Engineer: How does a nanobody grip a mostly helical surface where acidic side chains sit right beside greasy ones? That is the problem on this response regulator receiver domain from Pseudomonadaceae.

The target is: MKKVLLIDDDDDILIEVQEVISGLGFACYCAASVDAAIGEVKMHPDLDLIISDLRLPDQSGLRLLQLLAAENTSARSIPVIITSGHADRDDVVNLFRNGAVDFLPKPIHYEHLVALLGKMFPTHQMT

The starting nanobody is: DVQLQASGGGSVQAGGSLRLSCVASQNIVEKGLMGWYRQVPGSQRERVALIVGRIKIYAGSVEGRFTISRDNAKNSIYLQMNNLKPEDSAVYYCRALGGRSYWGQGTQVTVSS

Computed backbone of the complex, before any changes:
């Protein structure tokens, strides 16, 4: 079973997106801050994907990318997708420079999310 | 606030069919995440089917037998349940997620062998 960490400080987004990801057969963990997300990464070294909001209450998703890149563990290899409602072109370029593998603008289009998960995990049976 | 009204439950023999309906009080069905859940006494509610946009997601135990659908003109979702089994007996609930999570009242489905 593939494992996803979803990071967003909006409880409604967490509930909605987690319901879809879990319905597709993924284990979905949630965090509401960068600090909580780092705790989840340490507790789940086998995470297969992180999906993170850019703006979080304690720090930015950009800072999360930098913290993961500085890890001396397998956590630096976990792919990260960034979501945001207010990213411009320069923000997106900066995210990719800091190691993001993709970007999902808000509101999340679930056809796009399903296609991304299928591309990243082609052997996963989405149910 | 969204109000959901589920209907269409009843008693059938194994192998039979039922169609559940859920009507929303506001225009949330077209673009919202909607779903059907079921609960047997003493257990947690389990996800049966979800619909969002063109994406339909089913629990493995019902895939191929159940179909979720949407009628935007009637502000409704449906669950067509075919080839029913005794283990499908439960109270079925519809749910809408649109800023908040909204639940309908349950409708009982009873499948006898």

Analyst: It has to cover the nonpolar parts without leaving buried carboxylates short of partners. Every structure and outcome here is a model's prediction, and real binding may differ. Numbering is sequential along each chain, not by an antibody scheme.

At the start, the binder's R47 and R95 form salt bridges with target E19, and its Y37 adds a hydrogen bond. Binder L33, L50 and L97 lie along the same helix, between target I15 and V20. In CDR2, V52 and I55 meet target Y110, and I57 covers target G23 and L24. Each variant is compared with the reference, the best design so far.

Engineer: What do G32A in CDR1 and K56L in CDR2 do?

Analyst: Predicted affinity rises, and this becomes the reference. Neither position has a steady target contact before or after, though binder I57 now reaches target V20. The effect may be indirect, and neither substitution can be credited alone.

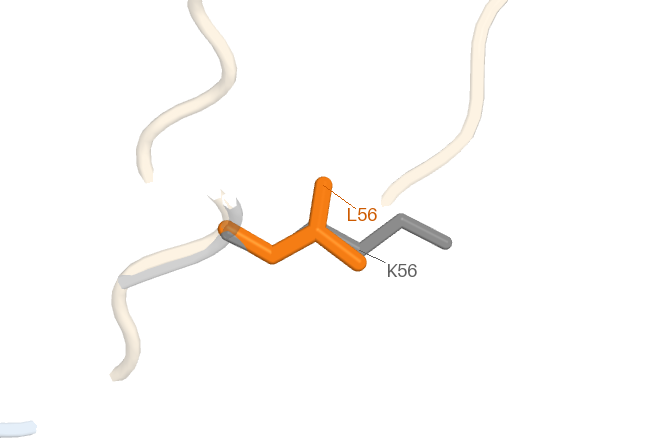
The K56L site, with no target residue close enough to draw; close-ups show old side chains in gray, new ones in orange and target residues in blue. Throughout, dashed lines are the polar contacts of just the one model drawn; a bond that most other predictions lack is treated as absent in the text.

Engineer: And I55K in CDR2, with L97E, G99I and R100N in CDR3?

Analyst: The variant ranks far lower, with no reliable docked structure. I55 lay against target Y110, E111 and V114, and L97 against target I15. Putting charges at both nonpolar contacts is a plausible cause, though the four changes can't be separated.

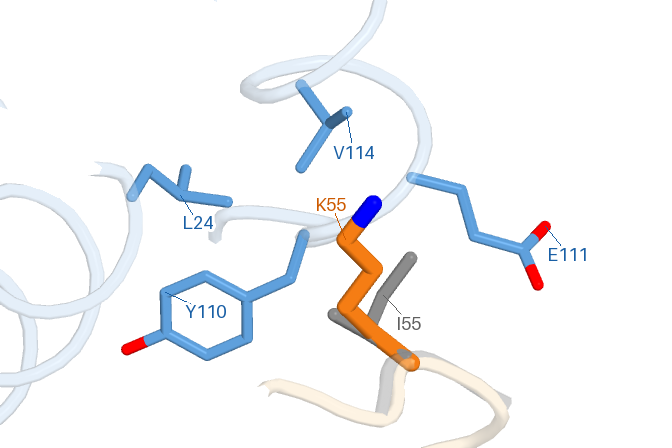
I55K laid onto the reference pose, with target L24, Y110, E111 and V114.

Engineer: What about I57L by itself?

Analyst: The modelled interaction gets much weaker. Leucine keeps target G23 and L24 but trades V20 for T127, and binder L33 loses V20 too. These side chains are isomers, so shape probably matters: isoleucine branches nearer the backbone and seems to fit this spot better.

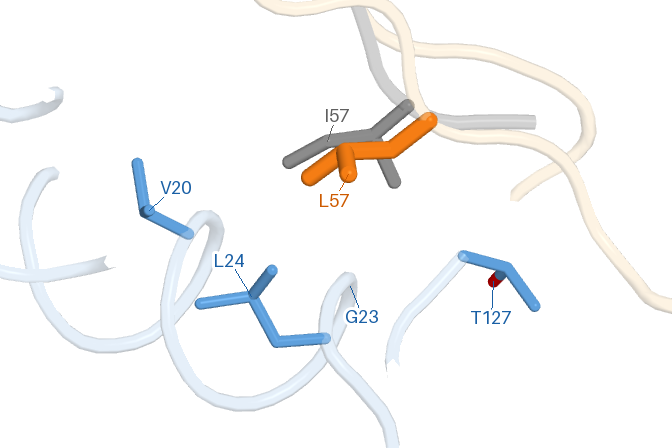
I57L with target V20, G23, L24 and T127.

Engineer: How do Y58N in CDR2 and L97H fare?

Analyst: Predicted affinity falls sharply. Position 58 only grazes target T127 either way. H97 keeps target I15, adds E16 and hydrogen bonds to the D12 backbone, but binder L33 and Y37 lose their packing on target V20 and E19. The new bond may come at the expense of the surrounding fit.

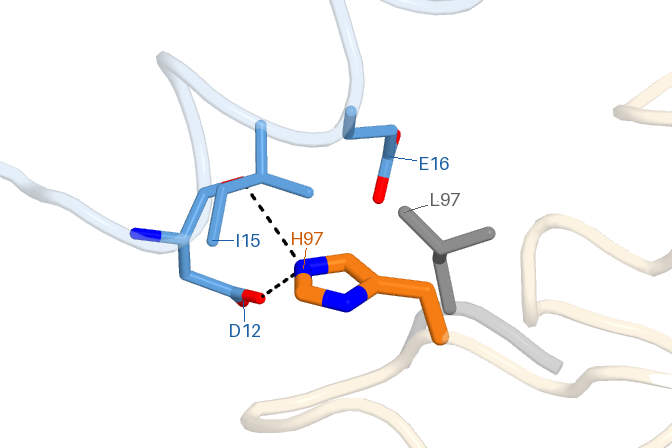
L97H with target D12, I15 and E16.

Engineer: Suppose we combine L33G, I55Y, Y58L and G99N.

Analyst: That is predicted to destabilize the complex severely, and no dependable pose emerges. Glycine removes the side chain that covered target E16, E19 and V20, while tyrosine adds bulk where I55 met target Y110 and V114. Either could be responsible.

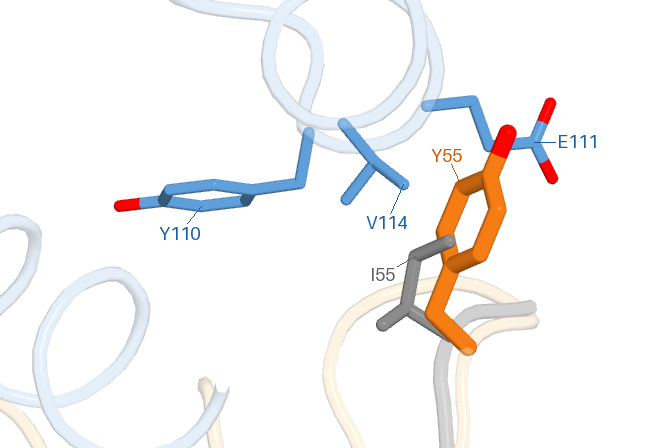
I55Y superimposed on the reference pose, with target Y110, E111 and V114.

Engineer: What if the changes all lie in CDR2: L50I, V52E, I55A and Y58W?

Analyst: This ranks far lower, and its placement is uncertain. V52 and I55 both rested on target Y110. Charging one and shortening the other would plausibly strip that ring of its nonpolar cover.

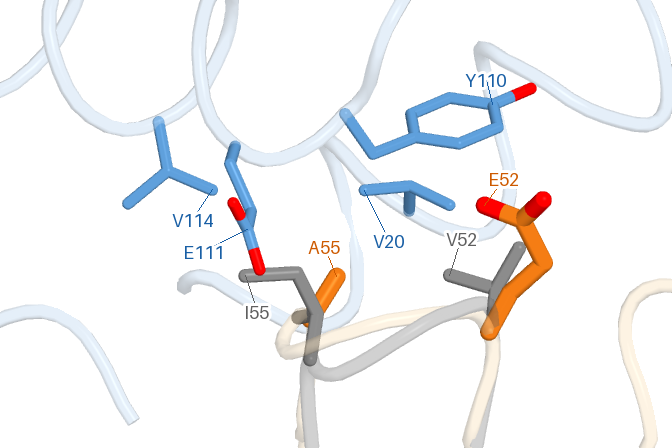
I55A and V52E laid onto the reference pose, with target V20, Y110, E111 and V114.

Engineer: Does G99P alone matter?

Analyst: The modelled interaction gets weaker. Both residues merely brush target D12, so contacts don't explain it. Proline may restrict a CDR3 backbone shape that glycine allows.

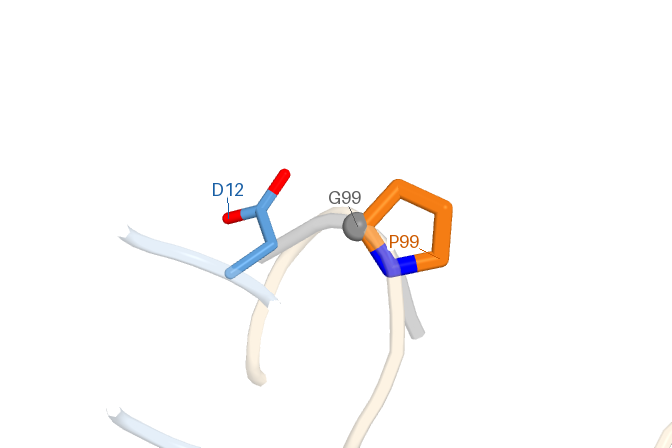
G99P with target D12.

Engineer: What happens with G53E in CDR2?

Analyst: It is predicted to stabilize the complex and becomes the reference. Glycine had no steady contact, whereas glutamate packs against target H109, Y110 and E111 and hydrogen bonds to the backbone of the last two. Backbone NH groups at the start of a helix are good partners for a carboxylate, which likely outweighs repulsion from the nearby E111 side chain.

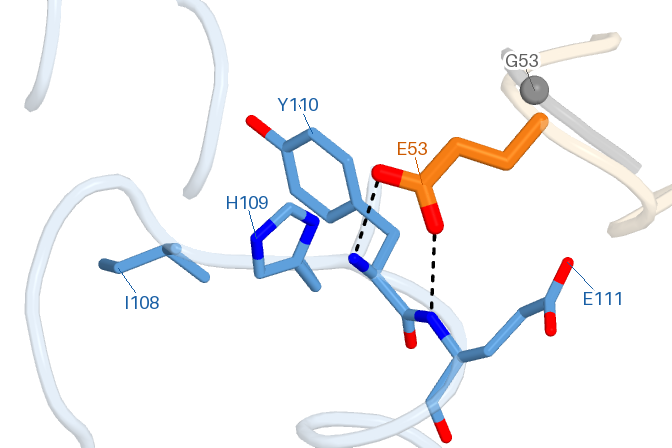
G53E with target I108, H109, Y110 and E111.

Engineer: With E53 in place, what about L33F, I57M, Y58D and L97Y?

Analyst: Predicted affinity falls steeply, and the model can't settle on a pose. L33, I57 and L97 lined the target from I15 to L24, and Y58 had a backbone hydrogen bond with target T127. Two aromatic rings may crowd the helix, but neither is isolated here.

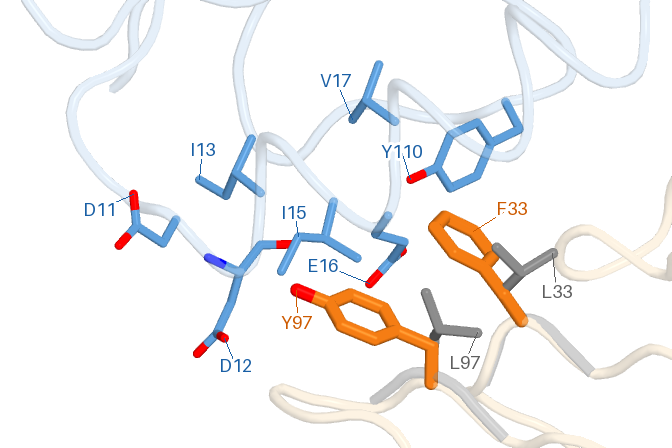
L33F and L97Y overlaid on the reference pose, with target D11, D12, I13, I15, E16, V17 and Y110.

Engineer: And G98R in CDR3?

Analyst: The ranking is essentially unchanged, so the reference stays. Neither residue finds a steady partner, and binder E53 and E63 lose packing on target E111 and T127, respectively. Extra positive charge alone seems to achieve little, even facing an acidic site.

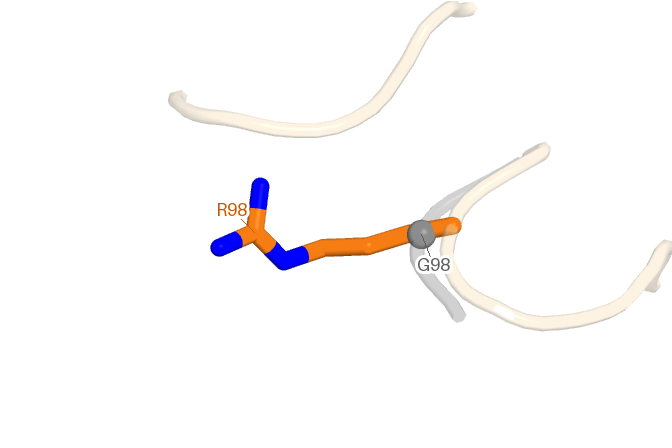
The G98R site, with no target residue near enough to be drawn.

Engineer: How about L50I, V52P and L56Y in CDR2, with R95K in CDR3?

Analyst: The modelled interaction weakens. I50 still meets target E19, P52 keeps target Y110 and adds V20, and Y56 has no steady contact. But K95 loses the salt bridge to E19, and binder L33, R47 and E53 each lose some packing. Lysine's shorter reach is one possible cause.

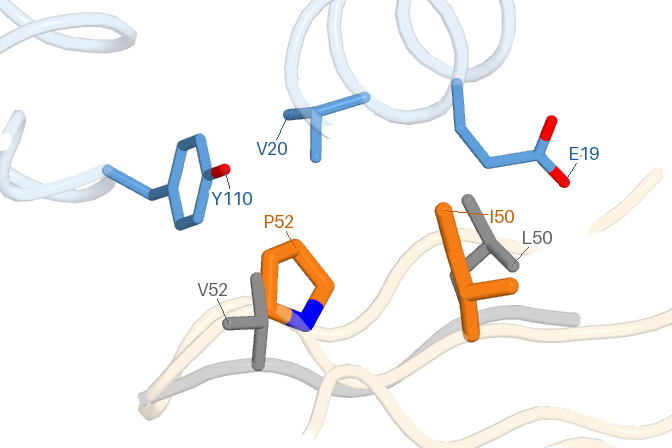
V52P and L50I with target E19, V20 and Y110.

Engineer: What does L33G do when paired with V52I?

Analyst: The pair is predicted to destabilize the complex greatly. L33 covered target E16, E19 and V20, while glycine hardly reaches E16. I52 extends from target Y110 to E16 and V20, and binder R47 gives up some packing while gaining a hydrogen bond to target S22. Apparently neither makes up for the missing side chain.

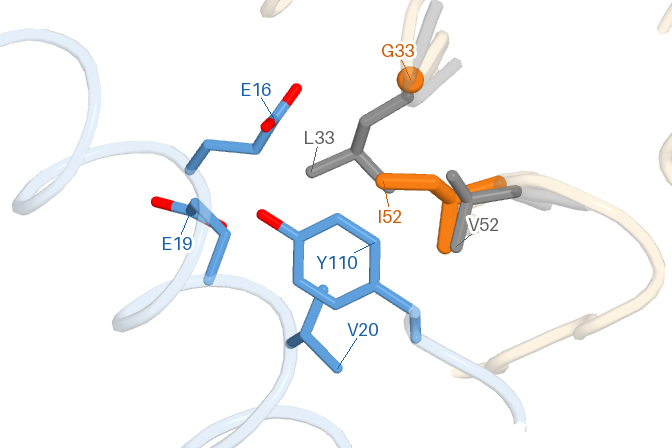
V52I and L33G with target E16, E19, V20 and Y110.

Engineer: And L50Y with I55L?

Analyst: That ranks far lower, without a trustworthy pose. Tyrosine may be too large where L50 met target E19, or leucine the wrong shape where I55 met target E111 and V114.

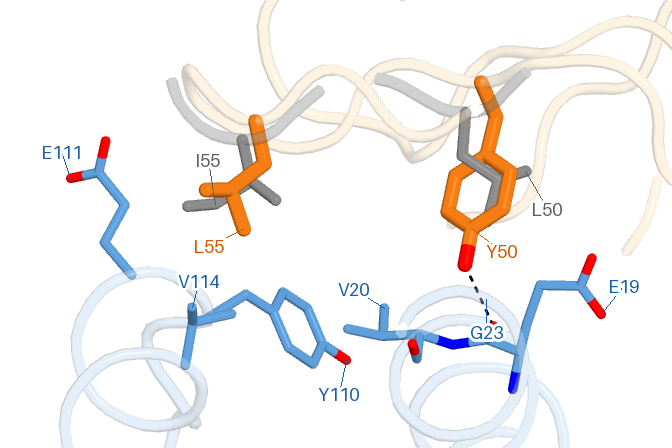
L50Y and I55L laid onto the reference pose, with target E19, V20, G23, Y110, E111 and V114.

Engineer: Target D12 is near CDR3. What does L97R do?

Analyst: Predicted affinity falls. Arginine forms a salt bridge with D12 and keeps target I15 and E16, but binder L33 loses target V20, and binder Y37 and R47 lose packing on target E19. As with histidine here, reaching D12 coincides with looser central packing, apparently a poor trade.

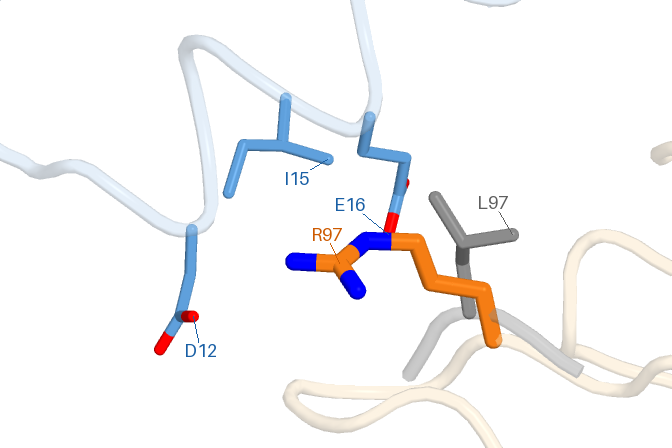
L97R with target D12, I15 and E16.

Engineer: What about L33V, Y58N, G98R and R100K together?

Analyst: The modelled interaction gets stronger, making this the reference. V33 keeps target E16 and V20 and exchanges E19 for Y110, linking the two helices. N58 retains the backbone hydrogen bond with target T127, while R98 and K100 only skim target E16 and D12. Binder I57 loses target V20, and binder E63 loses T127. Valine is a plausible contributor, since G98R alone was neutral, but the credit belongs to the set.

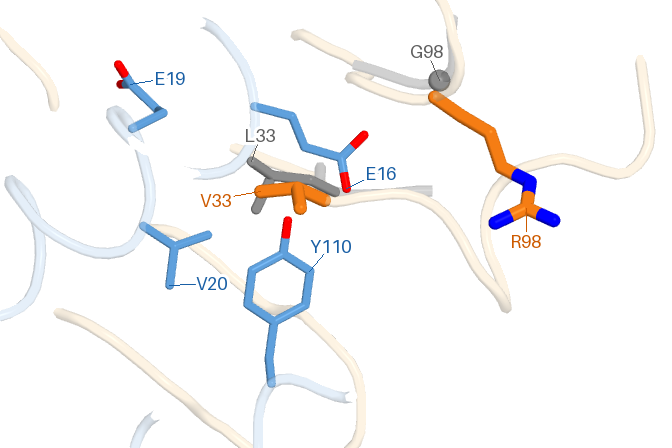
L33V and G98R with target E16, E19, V20 and Y110.

Engineer: From there, how do L50E, R54H, I55V and N58G fare?

Analyst: The variant ranks lower. E50 puts a negative charge beside target E19, H54 lacks the salt bridge R54 made with target E111, and G58 loses the bond with target T127. V55 keeps isoleucine's partners, but binder V33 loses its packing. Binder I57 regains target V20 and binder G99 makes a backbone hydrogen bond with target E16, evidently too little to compensate.

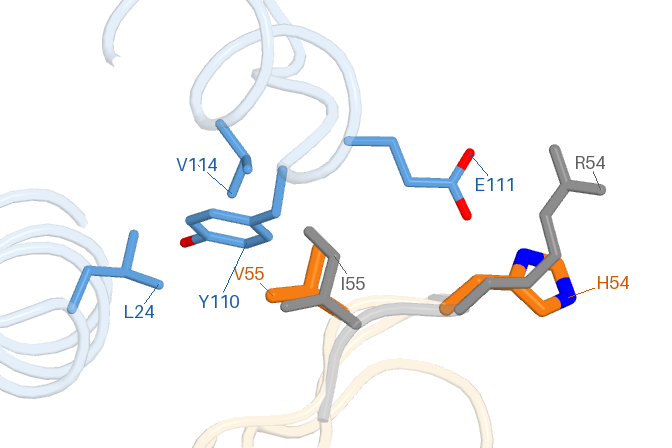
I55V and R54H with target L24, Y110, E111 and V114.

Engineer: And L50K with I55F?

Analyst: Predicted affinity falls a long way, and no convincing pose remains. Lysine might complement target E19, but binder R47 and R95 already pair with it. Phenylalanine may also crowd target Y110 and V114, so the cause is unresolved.

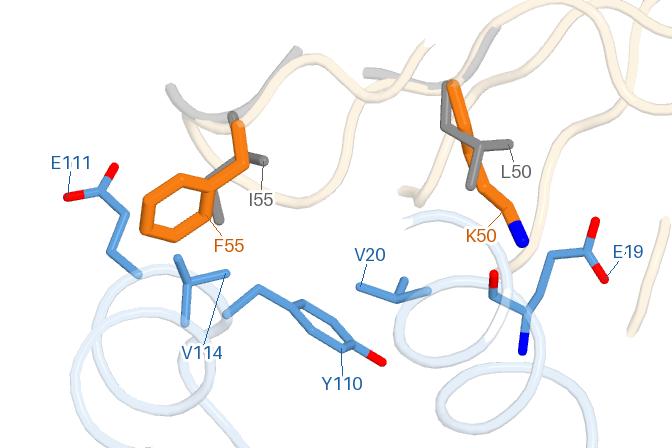
I55F and L50K overlaid on the reference pose, with target E19, V20, Y110, E111 and V114.

Engineer: What happens with I57L, R95K, R98K and G99N?

Analyst: The modelled interaction becomes far weaker. L57 again reaches target T127, and K95 again loses the salt bridge to target E19. Positions 98 and 99 stay marginal, while binder V33, Y37 and R47 each shed a packing contact. I57L was costly alone, so it probably contributes here.

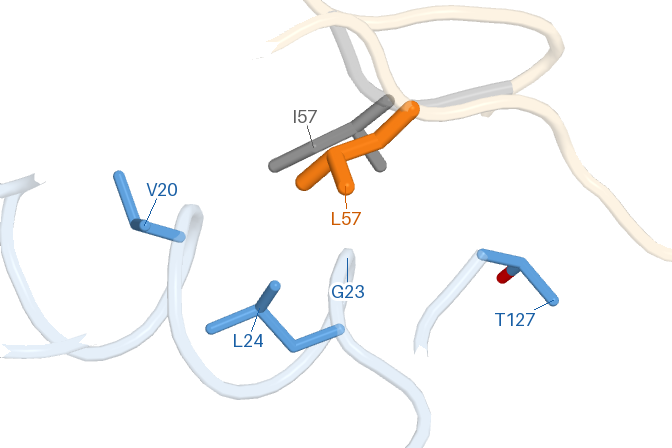
I57L with target V20, G23, L24 and T127.

Engineer: How about L97I and G99A?

Analyst: Predicted affinity holds about level, and the reference is kept. I97 retains target E16 and E19 but loses I15, A99 skims target D12 and E16 as glycine did, and binder R47 loses packing on E19. These modest nonpolar changes appear tolerated.

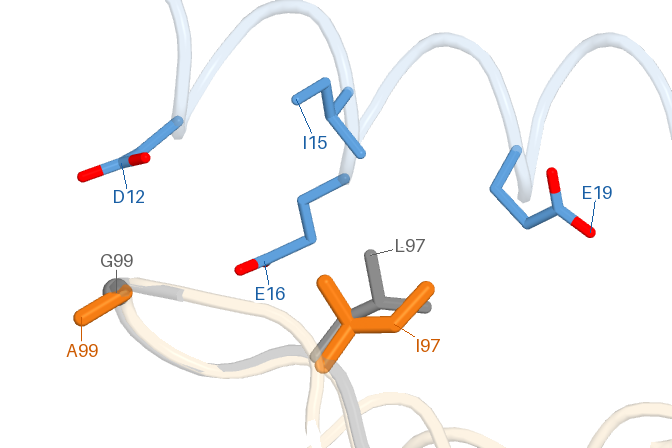
L97I and G99A with target D12, I15, E16 and E19.

Engineer: Which design comes out best overall?

Analyst: The one carrying G32A, L33V, G53E, K56L, Y58N, G98R and R100K. It ranks far higher than the start, with a confidently predicted interface.

Its sequence is: DVQLQASGGGSVQAGGSLRLSCVASQNIVEKAVMGWYRQVPGSQRERVALIVERILINAGSVEGRFTISRDNAKNSIYLQMNNLKPEDSAVYYCRALRGKSYWGQGTQVTVSS

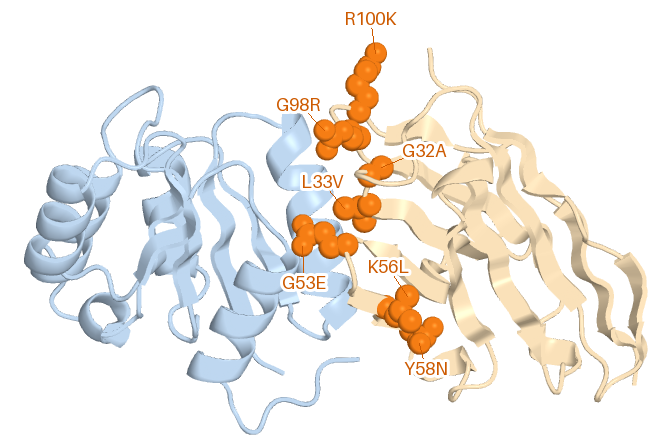
The whole final complex, with the target in pale blue, the binder in pale orange and side chains that differ from the start as orange spheres.

Engineer: So what does this target want from a binder?

Analyst: The predictions favor surrounding target E19 with binder R47, R95 and Y37, and keeping leucine beside it at 50. On the other helix, they favor binder E53 bonding to the backbone of target Y110 and E111, with binder R54 pairing with the E111 side chain.

Around those anchors, they favor compact aliphatic side chains on the binder: valine or leucine at 33 over target E16 and V20, valine at 52 against Y110, isoleucine at 55 against Y110 and V114, isoleucine at 57 over G23 and L24, and leucine or isoleucine at 97 against E16.

The clearest things to avoid, each tested alone, are leucine at 57, arginine at 97 and proline at 99. Glycine at 33, lysine at 95, and aromatic or charged residues at 50 and 55 also look unfavorable, though they appear only in combinations. In these predictions, a new polar contact helps when it uses vacant space and leaves the neighboring packing intact.